User: The target is a DUF3710 domain-containing protein from Streptomyces: MVSLVDLGGLLVPTGPGVKMELMTSRDGSLAAVTVIRGRTAIQLQAFRVLPDTSWATVREQLARSIRRHGGSVEERVGRAGAELQAVVRIQGPPGKDRQTVRVLGSDGPGRLLRGFVTGVGAAPDSEEEWPYDTFQGTVVRTSSAPRRTDTLIVLRPPQQGA

The starting nanobody, numbered sequentially along its chain, is: QVQLVESGGGSVQAGGSLRLSCAASGYTGSISNMAWFRQAPGKGDERVAVIDIKYGTTNYADSVKGRFTISQDNAKNTVYLQMNSLKPEDTALYYCASVEVDPEDGPLFNWGQGTQVTVSS

Predicted structure:
């Protein structure tokens, strides 16, 4: 049995040595959660999506964006299905101007879960399984109300005594 | 584009204190979090402390909890790391990072150049 933290729109696995950081967008809403264990992190976001939006379409758009901005990206099949293995260009001094990331995605009914793995677990040859365990154990909680556009699922802080 | 400049590093004996600063300049309005990382010789990066810029909430590595405090001065676009009860194992290059959350592109990191902290026995 795995313990889950209730963040409203996401139920996220936790355990010993796991820390979570809620990520605030510019408008003050909680847009993501970063789950941290050791020197590896996975940032989770979920979206309500229109029928034509899938992990395949989002993955393709993200790969194009990474290449356009000077990064490199490889599509591969991992434990959670198709994923991106990438090196993105970022602002920083020599040795800190690139970041290795692995991007996971999962389609559900009217929803998409996306995870960005960073740190030592993002290395192409990493054997760390916990980011996949966390990603695959995350439950997206959203309404089925009709939408005109794809929408980020906003999170909330965990409830006391939940 | 965000630029980050750290200061306040130096040498100190075990048990001593230091205060690091990280000044952010450029386009800072989209920053979600600022963080301090450290890299000891021959080791990977360790996430030490994180602060959410808008709400001021913080998170710490277990190795520094109770000894280190991250704080901010939004009027100066600056975050600080107060390091108390320093130990030799705290010796590292400390650098700050800013994180933006973009629903389309994911997390965007910016890194400073770092400031050395050396703690002698």
């Amino acid at each position: 049995m795995v313990s889950l933290v209730d963040l409203g729109g996401l139920l996220v696995p936790t355990g010993p040595g796991v820390k979570m950081e809620l990520m605030t967008s510019r408008d003050g809403s909680l847009a993501a959660v970063t789950v941290i264990r050791g020197r590896t992190a996975i940032q989770l976001q979920a979206f309500r999506v229109l029928p034509d939006t899938s992990w395949a379409t989002v993955r393709e758009q993200l790969a194009r964006s990474i290449r356009r901005h000077g990064g490199s990206v490889e599509e591969r099949v991992g434990r959670a299905g198709a994923e991106l293995q990438a090196v993105v260009r970022i602002q920083g001094p020599p040795g800190k101007d690139r970041q290795t990331v692995r991007v996971l995605g999962s389609d559900g009914p009217g929803r998409l879960l996306r995870g960005f793995v960073t740190g030592v677990g993002a290395a192409p040859d990493s054997e760390e399984e916990w980011p996949y365990d966390t990603f695959q154990g995350t439950v997206v909680r959203t309404s089925s109300a009709p939408r005109r556009t794809d929408t980020l699922i906003v999170l909330r802080p965990p409830q006391q005594g939940a | 584009q965000v630029q980050l400049v750290e200061s306040g590093g130096g040498s100190v004996q075990a048990g001593g204190s230091l205060r690091l600063s990280c000044a952010a300049s450029g386009y800072t309005g989209s920053i979600s979090n600022m963080a301090w990382f450290r890299q000891a010789p021959g080791k990977g990066d360790e996430r030490v402390a994180v602060i959410d810029i808008k709400y001021g909430t913080t998170n710490y590595a277990d190795s520094v909890k109770g000894r280190f405090t991250i704080s901010q001065d939004n009027a100066k676009n600056t975050v600080y790391l107060q390091m108390n009860s320093l130990k030799p194992e705290d010796t590292a290059l400390y650098y700050c990072a800013s994180v933006e959350v973009d629903p389309e592109d994911g997390p965007l990191f910016n890194w400073g150049q770092g400031t050395q902290v050396t703690v002698s026995s």

All structures and binding effects here come from computation, not measurement. What does D52Y do to the nanobody?

Advisor: The modelled interaction gets much weaker. Binder D52, in CDR2, hydrogen-bonds to target T24, whereas the tyrosine design has no reliable binding pose. A bulky, rigid ring may not fit here.

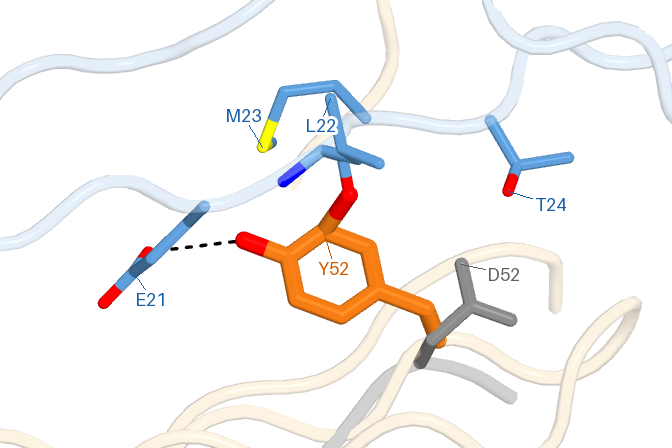
D52Y beside target E21 to T24, with the old side chain gray, the new one orange and target residues blue. Each close-up shows one of several predicted models, with close polar atoms joined by dashes; some don't hold up in repeat predictions, and the text doesn't count them.

User: What about K54R?

Advisor: This design is superior by the score and becomes the parent. Arginine lies against target T24 and G28, as the CDR2 lysine does, and binder S30 gains contact with target R26. Its broader charged tip may suit this edge of the site.

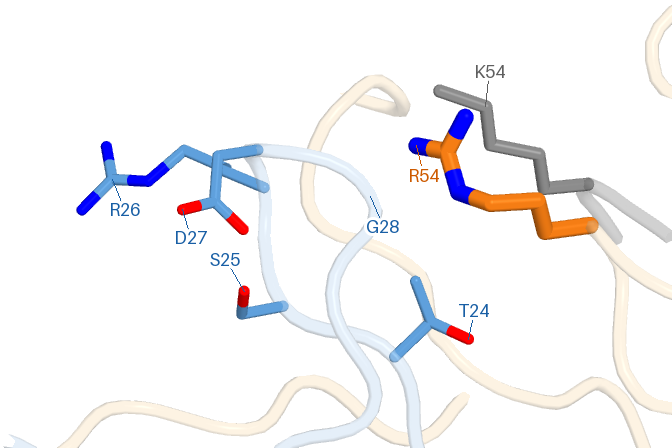
K54R with target T24 to G28.

User: How does S32N fare?

Advisor: It is far inferior by the score. In CDR1, S32 rests on target M23 and T24 and hydrogen-bonds to the T24 backbone. Asparagine leaves the binder's placement uncertain, suggesting that serine's short reach matters.

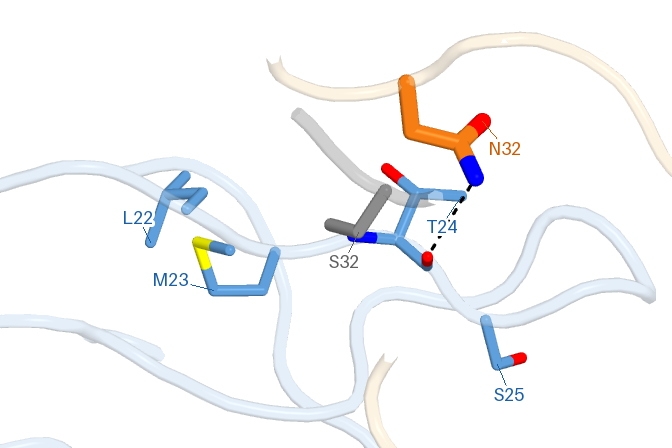
S32N near target L22 to S25.

User: And S30Y, in the same loop?

Advisor: The modelled interaction weakens sharply. Serine touches target R26, while tyrosine covers T24, S25 and R26, and binder Q39 gains a hydrogen bond to target K96. These added contacts do not explain the decline.

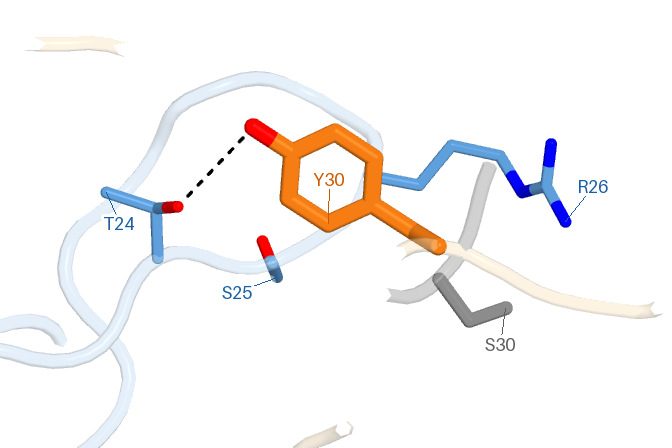
S30Y alongside target T24, S25 and R26.

User: What happens with F109L/N110F in CDR3?

Advisor: By the score, the pair is far inferior. In the parent, F109 contacts target Q99 and N110 contacts target Q91. With both replaced, no dependable pose emerges, and their effects cannot be separated.

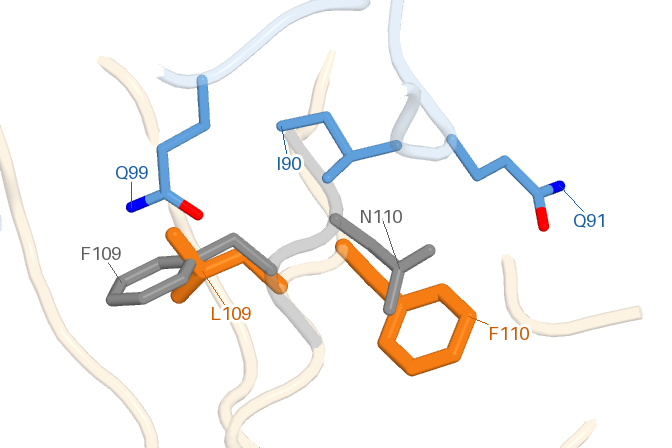
F109L/N110F with target I90, Q91 and Q99.

User: What does S32N/D102Y give?

Advisor: A much weaker modelled interaction. Binder N32 still touches target T24, but loses M23 and moves its hydrogen bond from the T24 backbone to that of S25. In CDR3, D102 only grazes target Q45 and R114, whereas Y102 lies against target R26 and hydrogen-bonds to it. Binder Q39 also bonds to target K96, but these gains do not rescue the design.

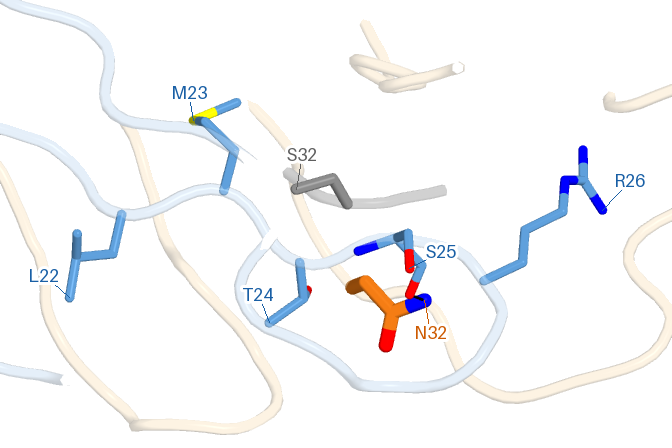
The S32N substitution of this pair, with target L22 to R26.

User: How about P103E?

Advisor: The modelled interaction gets stronger, so the parent now carries K54R/P103E. This CDR3 position keeps its backbone hydrogen bond to target R114 and adds contact with target F47 and L152. Glutamate's methylene groups plausibly reach hydrophobic surface that proline cannot.

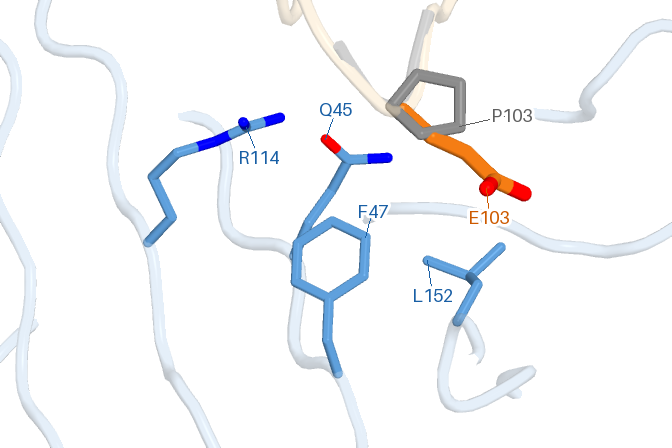
P103E among target Q45, F47, R114 and L152.

User: What is the effect of Y55L?

Advisor: The design is far inferior by the score. Y55, in CDR2, spans target T24 and L30, but leucine reaches only T24. Binder R54 gains hydrogen bonds to target T24 and the S25 backbone, plus contact with R26. Meanwhile binder G44, R47 and V50 lose their respective contacts with target R39, I36 and E21, suggesting that the whole nanobody shifts.

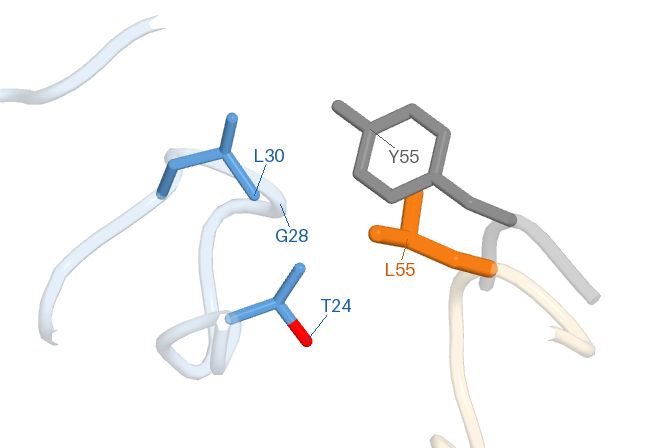
Y55L next to target T24, G28 and L30.

User: And D102Y by itself on this parent?

Advisor: It makes the modelled interaction much weaker. Aspartate merely brushes target Q45 and R114, yet with tyrosine the binder cannot be placed reliably. Such light contacts do not account for this; D102 may help shape CDR3.

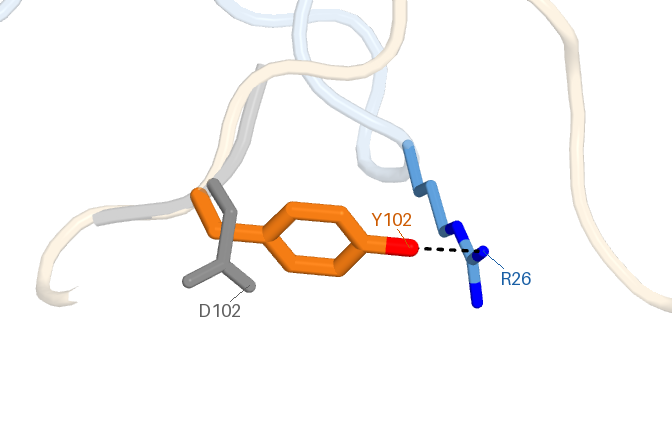
D102Y with target R26.

User: What does N110P do?

Advisor: The result is far inferior by the score. Binder N110 sits against target Q91, and the proline design has no convincing pose. Proline restricts the backbone, which could disturb the main-chain hydrogen bond between neighboring W111 and target Q91.

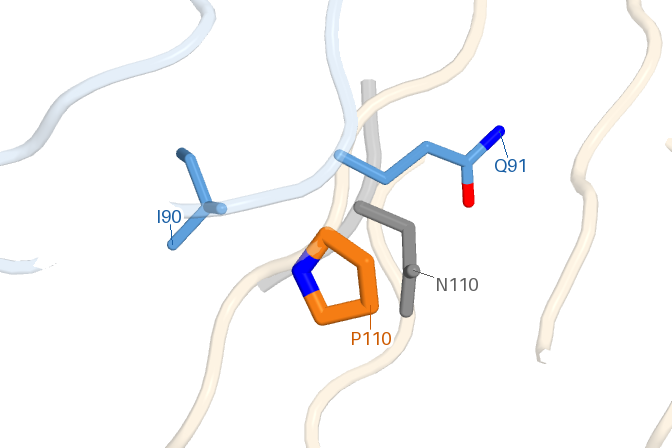
N110P near target I90 and Q91.

User: How does Y55F compare with the parent?

Advisor: Its modelled interaction is much weaker. Phenylalanine retains contact with target L30 but loses T24, and binder G44 loses its backbone hydrogen bond to target R39. Since leucine and phenylalanine each preserve only part of tyrosine's contact, both ring and hydroxyl seem needed to span this patch.

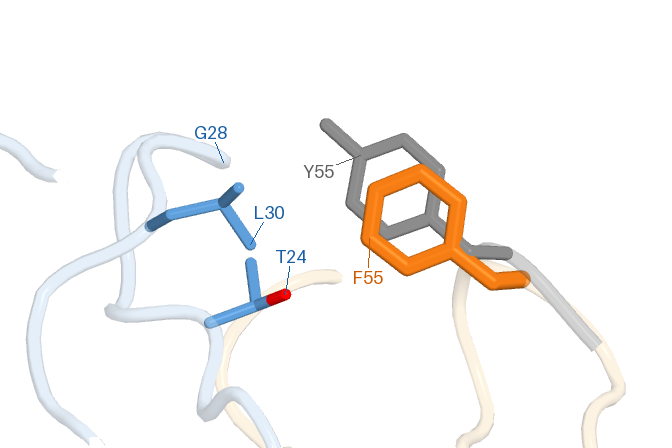
Y55F beside target T24, G28 and L30.

User: What about R54T?

Advisor: Threonine is far inferior by the score. Arginine lies along target T24 and G28, while the substituted binder has no trustworthy pose. Lysine makes those contacts too, so length, positive charge or both probably matter.

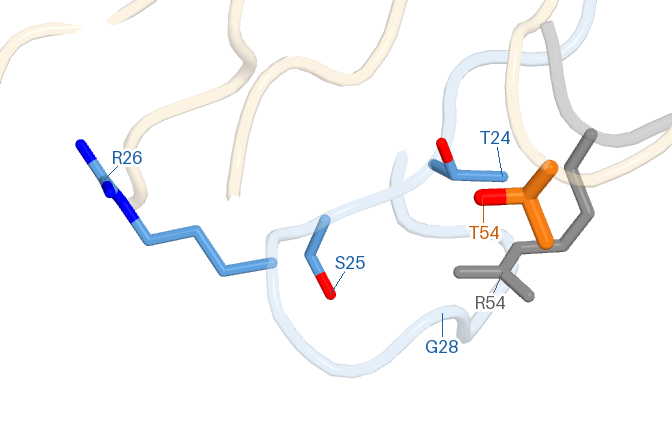
R54T with target T24, S25, R26 and G28.

User: And V50H?

Advisor: The modelled interaction gets weaker. Both residues at this CDR2 position touch target E21. With histidine, binder N33 gains a hydrogen bond to the backbone of target T24, binder D52 also bonds to T24, and binder N59 meets target E21. The contacts offer no clear reason for the drop.

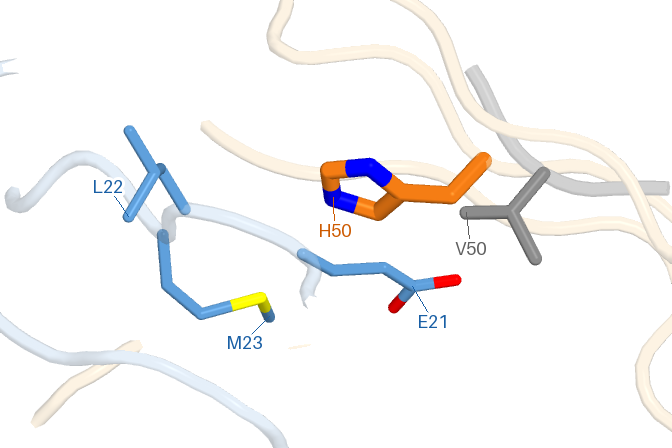
V50H alongside target E21, L22 and M23.

User: What comes of G29D/D52M?

Advisor: The pair is superior by the score, and both substitutions join the parent. In CDR1, G29 skims target R26, and D29 has no consistent target contact. Binder D52 only grazes target L22 in the previous parent, whereas M52 settles against it. A flexible hydrophobic chain suits leucine and may explain the gain, though neither substitution is tested alone.

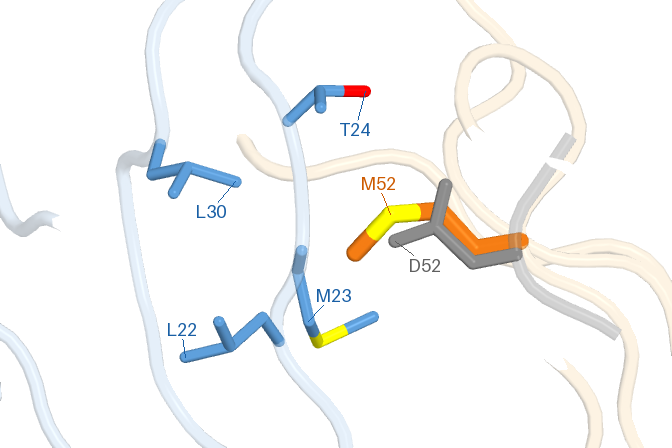
The D52M substitution of this pair, with target L22, M23, T24 and L30.

User: How does E104Q fare?

Advisor: The modelled interaction is essentially unchanged, and the parent keeps E104. With either residue, this CDR3 position hydrogen-bonds to target R114 through its own backbone, which is probably why removing the charge matters little.

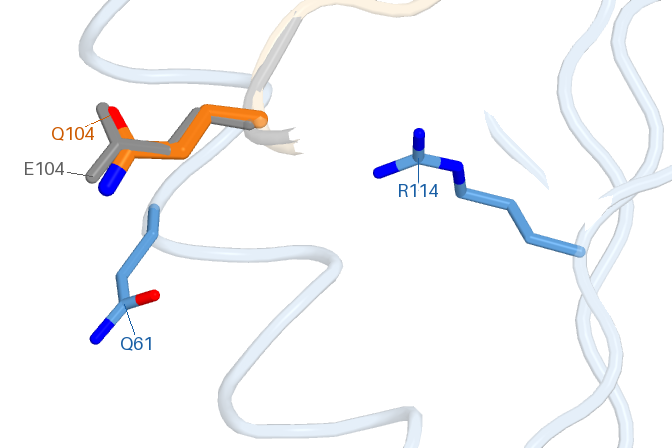
E104Q near target Q61 and R114.

User: What happens with N33F/E103W?

Advisor: This design is far inferior by the score. N33, in CDR1, contacts target M23, while binder E103 touches target F47 and L152 and makes its backbone bond to R114. The doubly aromatic design has no reliable pose. Crowding is plausible, but it cannot be pinned on either substitution.

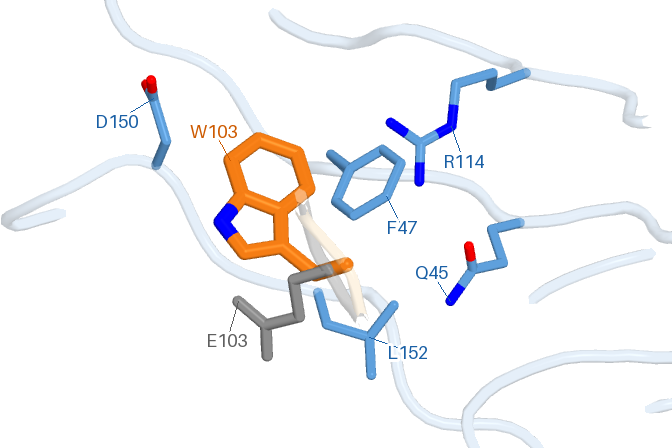
The E103W substitution of this pair, with target Q45, F47, R114, D150 and L152.

User: Which design is best overall, and what does this target want from a binder?

Advisor: The best carries G29D/D52M/K54R/P103E. It is far superior to the start by the score, and its interface is predicted with confidence.

Its sequence is: QVQLVESGGGSVQAGGSLRLSCAASGYTDSISNMAWFRQAPGKGDERVAVIMIRYGTTNYADSVKGRFTISQDNAKNTVYLQMNSLKPEDTALYYCASVEVDEEDGPLFNWGQGTQVTVSS

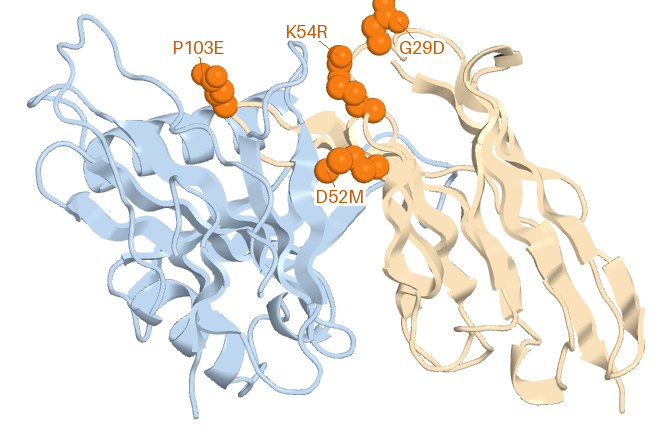
The whole final complex, with the target pale blue, the binder pale orange and the side chains of G29D/D52M/K54R/P103E as orange spheres.

Along target E21 to L30, the predictions favor a close fit from CDR1 and CDR2. That means a small hydrogen-bonding serine at binder position 32, valine over histidine at 50, a long cationic arginine at 54 and tyrosine with its hydroxyl at 55. Flexible, hydrophobic M52 is favored in combination with D29.

In CDR3, they favor glutamate over proline at 103, reaching target F47 and L152. Binder positions 103 and 104 hold target R114 through their backbones, and 104 accepts glutamate or glutamine. Binder V99 and V101 cover target M23, while F109 and N110 meet target Q99 and Q91.

The framework also takes part, though no substitution probes it. Binder D45, R47 and D62 form salt bridges with target K96, E21 and K19, respectively, and binder W111 pairs its backbone with that of target Q91.

The predictions argue against tyrosine at binder positions 30, 52 and 102, asparagine at 32, threonine at 54, proline at 110, and the pairs F109L/N110F and N33F/E103W. They favor keeping the existing hydrogen bonds to and from the backbone while extending contact with flexible side chains instead of added rings.